Engineer: The target is the HmuY protein from Gemmatimonadaceae: MSTSAIFPRAWRPIGRLLAVATTAVAVTACSTSDVTAPPAPSAGAFTVDATTQWVYVSLADSAVVTPTPSSGQSSAWDIAFNATNVMLNGGQAGPGGVMGFCVCQNASRNPTNAEWLAMTPAGEKADFDSLTRTPSGATFVTDQLTPAIGGFYRGSGTTATANPDSVYFVRYADSTGFAKVRVTALTTPSATTPGQVTIEYALAGNADAAFGTTRTAQIDVSTGAKNFDLNSGQVSTSATDWELRFDGYTVRVNGGASGPSKSAAAKITDATFAAATPASTVANAYRADVYAGIFNTARYYRYNLAGDNRISPSFDVYLIRRGTRTYKLQIINYYNSTGSSRYITFRYAQLAE

The starting design is a 92-residue minibinder: SEEEKMEEMYEDFKKFIKKFQKINKKNNNPEDIEAEFYKLLAEFGKKHPKMAILVQAKFQEYDNEIDGLATFANLSDEEIEKLFLKLYKKIQ

Backbone model:
């Protein structure tokens, strides 16, 4: 094995062939924008482009929608897709009251890899078609926040204390580096807030060998939620320039479900705050905040069944309920007609119940 | 020499990628595969800490961990070399 002729070559794109996934429904009136909406599903299939951002769907309208002012404040959508992620408009994710249940008729049989690979959209349609009402005993669930940071405090309420041995790496909102962060003191915690929170933190860039000087900050959460910008060392009013939000006893990062930026966190398990170095970050997986529900506990897909890194739908039927309406939904493809990933195709229908 | 240090790092980098690719072929649980990726990266990082941090940053450019895993799993030998040289330039 020789590498004597090492010289630059262009990074090989391990990319997606982008195909048209935008669907449109012409309507007499839309909000302040135009009438760009997806066509109604034909022949029982509906494809959405989930390649770069969340795509939101109204099942009642058979349309992609743009939530305003935000998905978390809009009742206009039922289900949303981003790559493999699926979110329902209920619980903590939004005001729609949507909840989900997995029939899981395929997963519960524990198929072999070969059995999973043999499944096709046409072959698995019978399970979808034959389902005419909610199974007896079905327990529906809603989407709930799963924060990346859960360990800054011990307890809650007036007896809450700091948890200074619980240390996290926190990626900056712009992804240019990360910090090590811990909470070292709480002053006057109450039933609803940790009071004044004292943090210690140190900054690094992605190529740094060492963290910079340890800094201390105090954040007064008793007066309401506060967004903290690690690089400036100040509470921030910016929508984008913050990493940590202290909101009651919940700590959020500026990414995933909780913000528009790239922050995420990884709990440090192999070093103390003092001993942690930038190299320690590589032993720890970063997570963003997510709204987790039925599609998180019962994945609609299997991964890499043939050693080829592909996503294979489980073809499990899900029930999506909003008020008195229940829809059956089956995800049947992750790839478009040219083989590009993150083009979610599903069939759905309202149950007559 | 600097050239010898770079070539040693490249051989270790390629070995790390190849070990990951072998593990990836044997497993279809993305959480387990990601854990193995980070385990191997941490071992590589004991000797090459700056490069390991840059590899992690590259992996984290994919918001979805499955796309990151698939990218590294599908690197050809030519692409491994190209990735290494791109990241090594950032250490300079």
């Amino acid at each position: 094995m020789s590498t004597s002729a090492i010289f630059p070559r262009a990074w090989r794109p391990i990319g997606r062939l982008l195909a048209v996934a935008t669907t449109a429904v012409a309507v007499t009136a839309c909000s302040t924008s135009d009438v760009t909406a997806p066509p109604a599903p034909s022949a029982g299939a509906f494809t959405v482009d989930a390649t770069t951002q969340w795509v939101y769907v109204s099942l009642a309208d058979s349309a992609v929608v743009t939530p305003t002012p935000s998905s978390g404040q809009s009742s206009a959508w039922d289900i949303a897709f981003n790559a493999t992620n699926v979110m329902l408009n209920g619980g903590q994710a939004g005001p729609g009251g949507v909840m989900g249940f997995c029939v899981c008729q395929n997963a519960s049989r524990n198929p072999t890899n070969a059995e999973w690979l043999a499944m096709t959209p046409a072959g698995e349609k019978a399970d979808f078609d034959s389902l005419t009402r909610t199974p007896s005993g079905a327990t529906f669930v809603t989407d709930q926040l799963t924060p990346a940071i859960g360990g800054f405090y011990r307890g809650s309420g007036t007896t809450a204390t700091a948890n200074p041995d619980s240390v996290y790496f926190v990626r900056y909102a712009d992804s240019t580096g990360f910090a090590k962060v811990r909470v070292t003191a709480l002053t006057t915690p109450s039933a609803t807030t940790p009071g004044q929170v004292t943090i210690e933190y140190a900054l690094a860039g992605n190529a740094d060998a060492a963290f910079g000087t340890t800094r201390t900050a105090q954040i007064d959460v008793s007066t309401g939620a506060k967004n903290f910008d690690l690089n400036s060392g100040q509470v921030s009013t910016s929508a984008t320039d913050w990493e940590l939000r202290f909101d009651g006893y919940t700590v959020r990062v500026n990414g995933g479900a909780s913000g528009p930026s790239k922050s995420a966190a990884a709990k440090i398990t192999d070093a103390t705050f003092a001993a942690a170095t930038p190299a320690s970050t590589v032993a720890n997986a970063y997570r963003a905040d997510v709204y987790a529900g039925i599609f998180n506990t019962a994945r609609y897909y299997r991964y890499n069944l043939a050693g080829d890194n592909r996503i294979s739908p489980s073809f499990d039927v899900y029930l999506i309920r909003r008020g008195t309406r229940t829809y059956k939904l089956q995800i049947i493809n992750y790839y478009n007609s040219t083989g590009s990933s993150r083009y979610i195709t599903f069939r759905y229908a309202q149950l007559a119940e | 020499s600097e050239e010898e240090k770079m070539e040693e790092m490249y051989e270790d980098f390629k070995k790390f990628i190849k070990k990951f690719q072998k593990i990836n072929k044997k497993n279809n649980n993305p959480e387990d595969i990601e854990a193995e990726f980070y385990k191997l990266l941490a071992e590589f990082g004991k000797k090459h800490p700056k490069m390991a941090i840059l590899v992690q940053a590259k992996f984290q450019e994919y918001d979805n961990e499955i796309d990151g895993l698939a990218t590294f799993a599908n690197l050809s030998d030519e692409e491994i070399e190209k990735l290494f040289l791109k990241l090594y330039k950032k250490i300079q």

Where do they meet?

Analyst: All the structures and outcomes here are computed, with none measured in an experiment. Binder I33 and I66 rest on a patch formed by target Y301, Y303 and I311, while binder N24, N27 and N74 hydrogen-bond to the adjoining target loop at N304 or N309. Binder Y38, L41, I53 and Q56 cover another surface, around target F178 and P278 to Y286. Binder E31, E34 and D67 form salt bridges with target R299, R287 and R342, respectively.

Engineer: Call the best design so far the parent. The first step makes two swaps in the binder, I66P and N74S. What happens?

Analyst: Both are in helix 4, where I66 lies against target Y301, Y303 and I311, and N74 hydrogen-bonds to target N309. Predicted binding is improved, and both swaps carry forward. The binder shifts, with P66 keeping the patch and adding target T84, while S74 only grazes N309. Proline often suits the start of a helix and offers a nonpolar ring to aromatic neighbours, which may help here, but neither swap is tested alone.

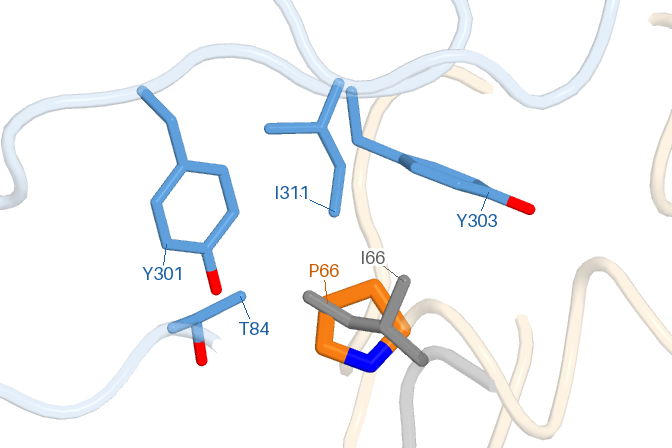
I66P beside target T84, Y301, Y303 and I311, with the old side chain gray, the new one orange and target residues blue. These views use one predicted model apiece and draw its polar contacts as dashes; the text goes by what most predictions agree on, which may be fewer bonds.

Engineer: What about E11L?

Analyst: E11, in helix 1, has no lasting contact with the target. Predicted binding is unchanged, so the parent stays. Leucine finds no partner either, which probably explains the indifference, although the pose moves and binder D63 pairs with target K262.

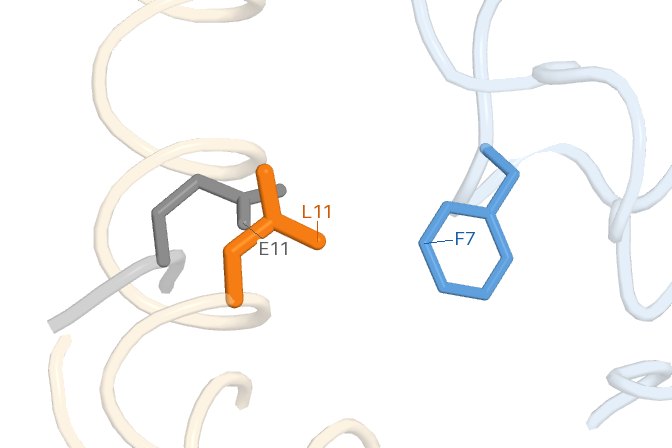
E11L, shown with target F7.

Engineer: And E11S, N27R, D67H and K90G together?

Analyst: D67 in helix 4 has a salt bridge to target R342 and a hydrogen bond to target Y334. Loop residue N27 bonds through its backbone to target N304, K90 in helix 5 brushes target A207, and E11 is free. This step leaves predicted binding unchanged and is not kept. R27 retains the backbone bond, which needs no particular side chain. H67 hydrogen-bonds to R342 and lies against it, suggesting that another polar contact can stand in for the charge pair.

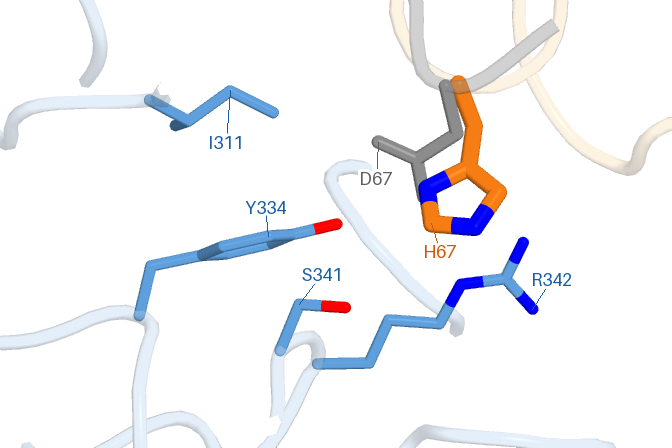
D67H among target I311, Y334, S341 and R342.

Engineer: How does P30I fare?

Analyst: P30, in helix 2, touches target Y303. The swap improves predicted binding and joins the parent. I30 reaches across target R299, Y301 and Y303, and in the adjusted pose the backbone of binder A70 bonds to Y303, while binder E65 pairs with target R287. The likely reason for the gain is that a larger, branched hydrocarbon covers more of the tyrosine patch.

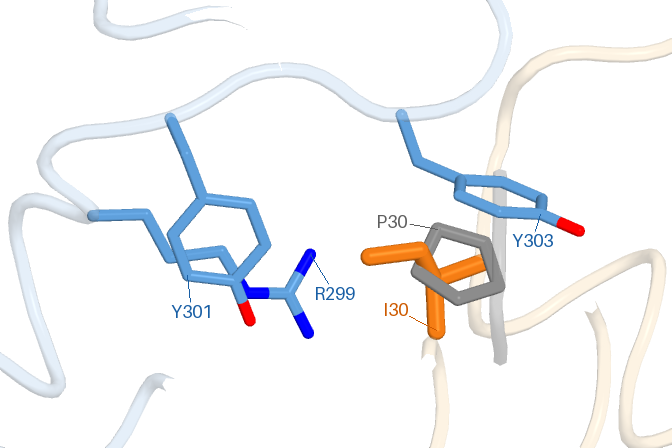
P30I with target R299, Y301 and Y303.

Engineer: What comes of E2H, E8Q, D63N and A73G?

Analyst: Loop residue D63 has a salt bridge to target R342 and a backbone bond to target N85. A73 in helix 4 skims target N309, and E2 and E8 in helix 1 have no regular partners. Predicted binding is about the same, and the parent stands. The binder repositions, leaving N63 against target A288 without its former bonds. Those may be dispensable, or new contacts elsewhere may offset their loss.

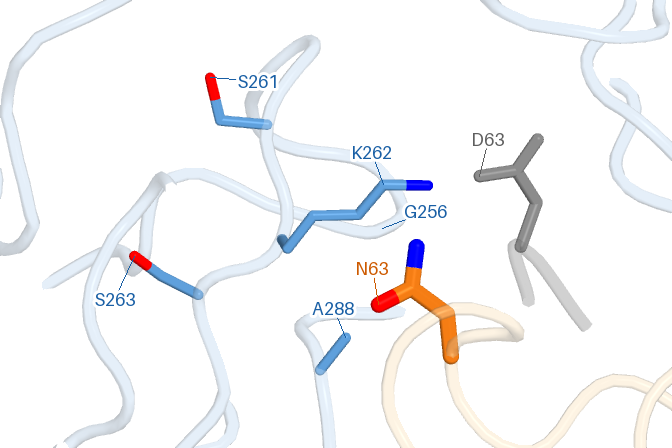
D63N, with the old binder laid onto the new pose, near target G256, S261, K262, S263 and A288.

Engineer: What does S76D do?

Analyst: S76 sits in the loop after helix 4 and does not engage the target. There is no real change in predicted binding, so serine stays. Despite a shift in pose, aspartate is also unpaired, and its charge presumably has little to act on.

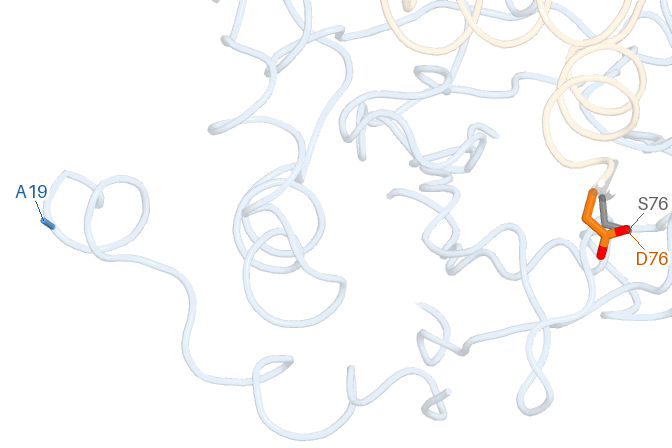
S76D, shown with target A19.

Engineer: Suppose helix 2 takes E34I and Y38F.

Analyst: E34 forms a salt bridge with target R287, and Y38 leans on target A285. Predicted binding is unchanged, and neither swap is retained. F38 keeps the A285 contact, so the ring seems sufficient without its hydroxyl. I34 loses hold of the target, and binder E65 also lets go of R287. Pairing with that arginine may be worth little, though a new contact between binder L69 and target Y303 could be compensating.

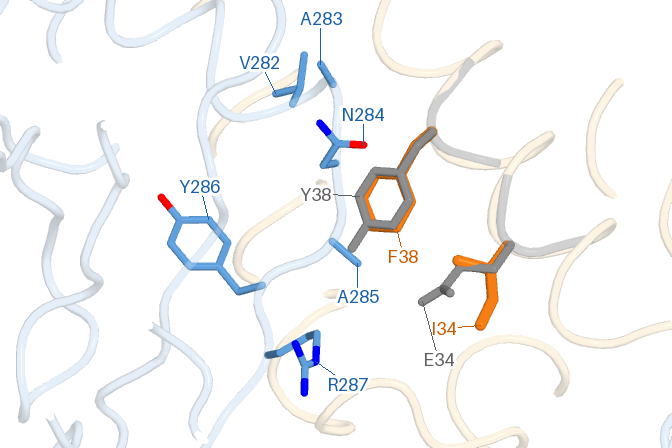
Y38F and E34I along the target stretch from V282 to R287.

Engineer: How about E7R, I33V, K50E and K90L?

Analyst: I33 in helix 2 touches target Y303. K50 in helix 3 rests on target A207, which K90 just reaches, and E7 in helix 1 is unengaged. Predicted binding comes out unchanged, leaving the parent in place. None of the new side chains holds a steady contact, which suggests that the contacts of I33 and K50 contribute only modestly.

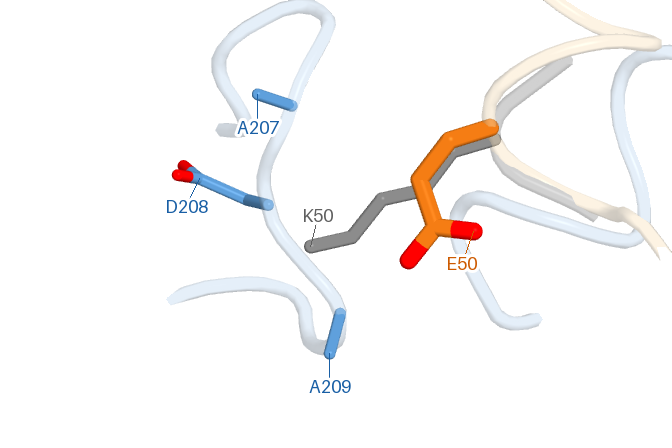
K50E beside target A207, D208 and A209.

Engineer: The next step combines K25N, I30D, I53V and S74K. What follows?

Analyst: I30 spans target R299, Y301 and Y303, and I53 in helix 3 nestles against target F178, N206, P278 and A279. K25 in helix 1 grazes target N304 and G307, as S74 does target N309. Predicted binding is reduced, and the set is dropped. D30 gains a salt bridge to R299 and a hydrogen bond to Y301, while V53 trades P278 and A279 for target V282. K74 lies on N309, and N25 stays marginal. Placing a charge on the tyrosines may cost more in lost hydration than the new bonds repay, and valine may fill its site less well, but the effects cannot be separated.

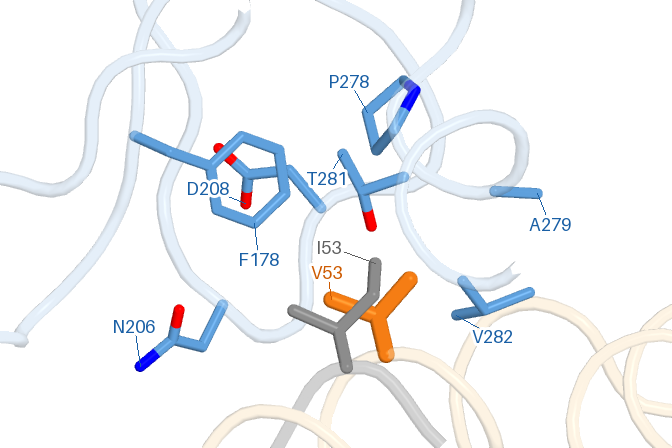
I53V among target F178, N206, P278, A279 and V282.

Engineer: And A70Q alone?

Analyst: A70, in helix 4, hydrogen-bonds through its backbone to target Y303. Glutamine reduces predicted binding, so alanine remains. Q70 lies against Y303 and bonds to the backbone of target N309, but the original bond goes, and the shifted binder loses contact between its P66 and Y303 and between its Q56 and target V282. A longer side chain probably disturbs how closely this helix can sit.

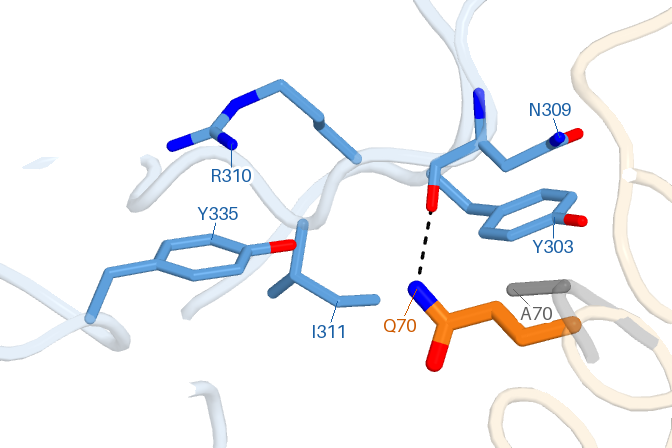
A70Q with target Y303, N309, R310, I311 and Y335.

Engineer: What happens with Q56N, E65T, E79D and K89P?

Analyst: Q56 in helix 3 hydrogen-bonds to target T281 and N284 and touches target V282 and Y286. E65 in helix 4 pairs with target R287, while E79 and K89 in helix 5 have no stable partners. Predicted binding is improved, and all four swaps enter the parent. N56 and T65 now hardly reach their old neighbours. Elsewhere, binder N64 settles on target A83, binder L69 meets target Y303, and binder S74 bonds to target N309. Shorter side chains might let helix 4 seat better, but the contacts do not clearly explain the gain, and no single swap can claim it.

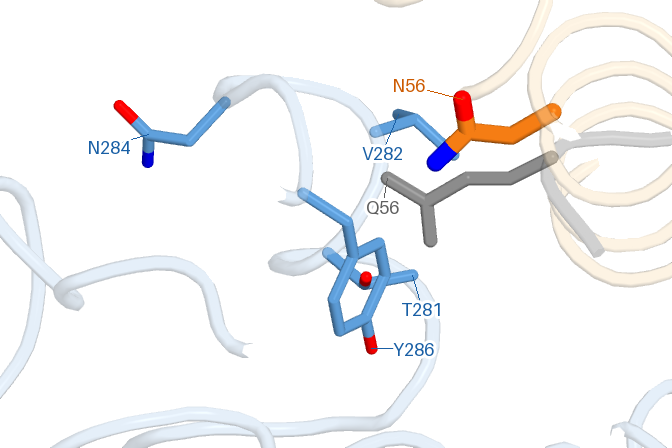
Q56N beside target T281, V282, N284 and Y286.

Engineer: What about N27Y, Y38F, Y62D and L75M?

Analyst: Y38 rests on target N284 and A285. The others are in loops: N27 bonds through its backbone to target N304, Y62 lies against target R342, and L75 is off the interface. Predicted binding is greatly reduced, and the parent is kept. The variant cannot be placed reliably on the target, so its contacts are unknown. Y38F is tolerated in an earlier combination, which points tentatively to the other swaps. Losing the ring against R342 or altering the binder's loops could be responsible.

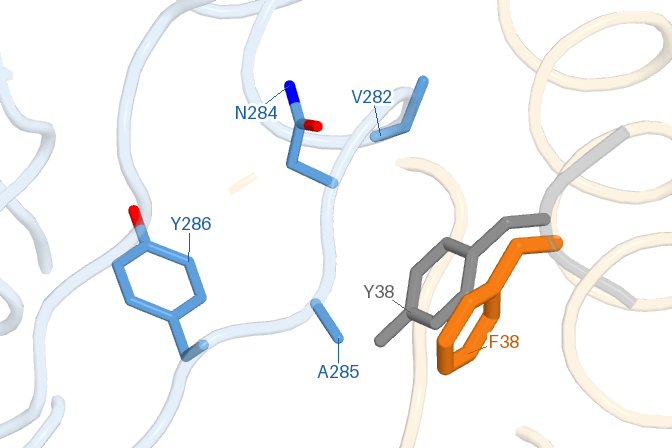
Y38F, with the variant laid onto the earlier design's pose, near target V282, N284, A285 and Y286.

Engineer: How do P66I and D67N fare?

Analyst: P66 sits on target Y301 and I311, and D67 bonds to target Y334 and R342. The pair sharply reduces predicted binding and is discarded. I66 still covers the patch, but N67 merely touches R342, and the pose moves so that binder N24 loses target Y303. The missing salt bridge is unlikely to be the whole cause, since H67 also lacks it in a step with no net change. Losing the hydrogen bonds too, or the backbone restraint of proline, may matter.

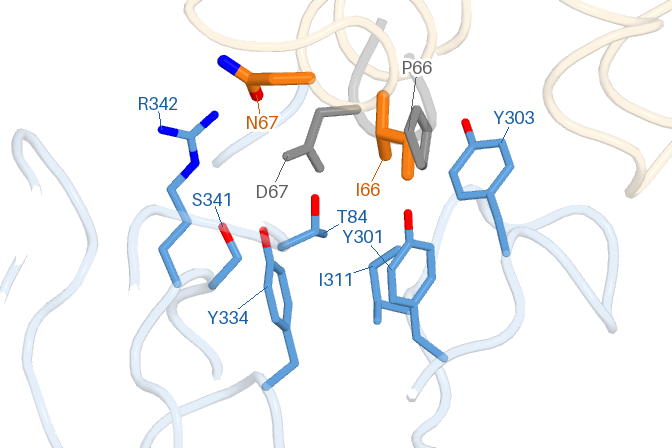
P66I and D67N with target T84, Y301, Y303, I311, Y334 and R342.

Engineer: And N24Y with F84L?

Analyst: N24, in helix 1, hydrogen-bonds to target Y303 and N309 and, through its backbone, to target N304. F84 in helix 5 has no lasting target contact. Predicted binding is reduced by a wide margin, so neither is adopted. Y24 keeps those bonds and adds packing, yet the binder shifts and its N64 leaves target A83 and T84. The bulkier ring may tilt the binder, or leucine may weaken the binder's own packing.

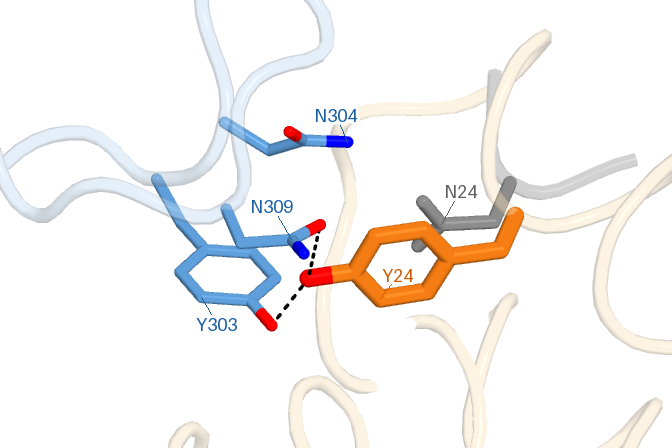
N24Y beside target Y303, N304 and N309.

Engineer: What do K25F and K82R give?

Analyst: K25 lightly touches target N304 and G307, and K82 in helix 5 is unengaged. Predicted binding is strongly reduced, and the parent holds. F25 only skims G307, while R82 meets target A21, outside the main site. Binder N24, K50 and N64 lose their packing against target Y303, A207 and T84, respectively. The altered pose may account for the drop, though the contacts do not show why these swaps cause it.

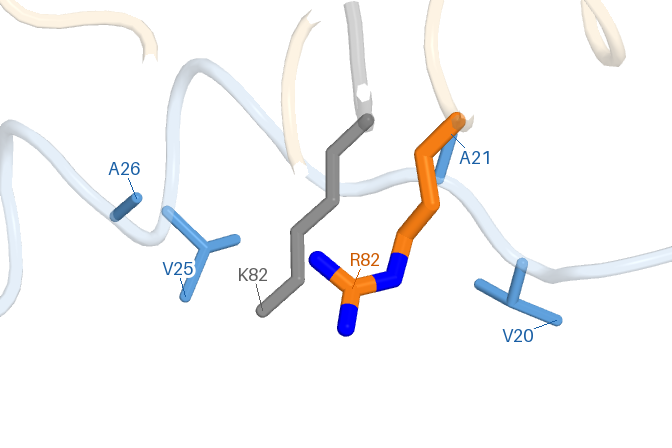
K82R near target V20, A21, V25 and A26.

Engineer: Which design is best overall?

Analyst: It carries P30I, Q56N, E65T, I66P, N74S, E79D and K89P. Its predicted binding is greatly improved over the start, and its interface is modelled with confidence. Its sequence is: SEEEKMEEMYEDFKKFIKKFQKINKKNNNIEDIEAEFYKLLAEFGKKHPKMAILVNAKFQEYDNTPDGLATFASLSDEDIEKLFLKLYPKIQ

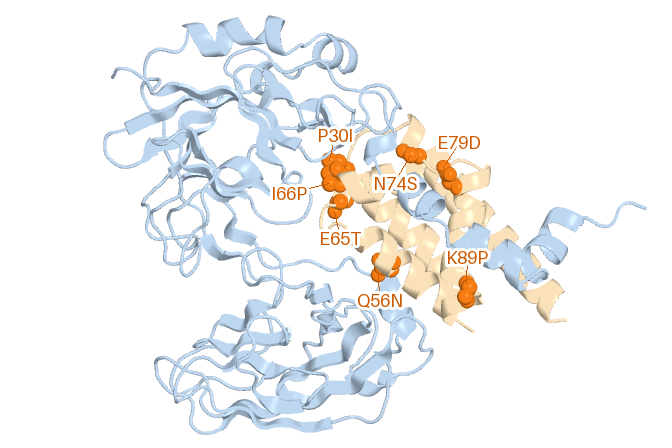
The whole final complex, with the target pale blue, the binder pale orange and side chains that differ from the start as orange spheres.

Engineer: So what does this target want from a binder?

Analyst: The predictions favor nonpolar cover over target Y301, Y303 and I311, supplied by binder I30, P66 and L69, with a small alanine at 70. Isoleucine at 30 has the clearest support, because it is tested alone. Around that patch, they favor a compact polar residue at binder 24 for target Y303 and N309, and a side chain at binder 67 that bonds to target R342. Binder Y62 against R342, I53 against target F178 and N64 against target T84 also look worth keeping, though that evidence is indirect or comes from combined swaps.

Salt bridges to target R287 appear optional, and the swaps at binder 11 and 76 bring no predicted gain. The predictions argue against glutamine at binder 70 and, less certainly, against a charge at 30, aromatic rings at 24, 25 or 27, and replacing P66 and D67 together.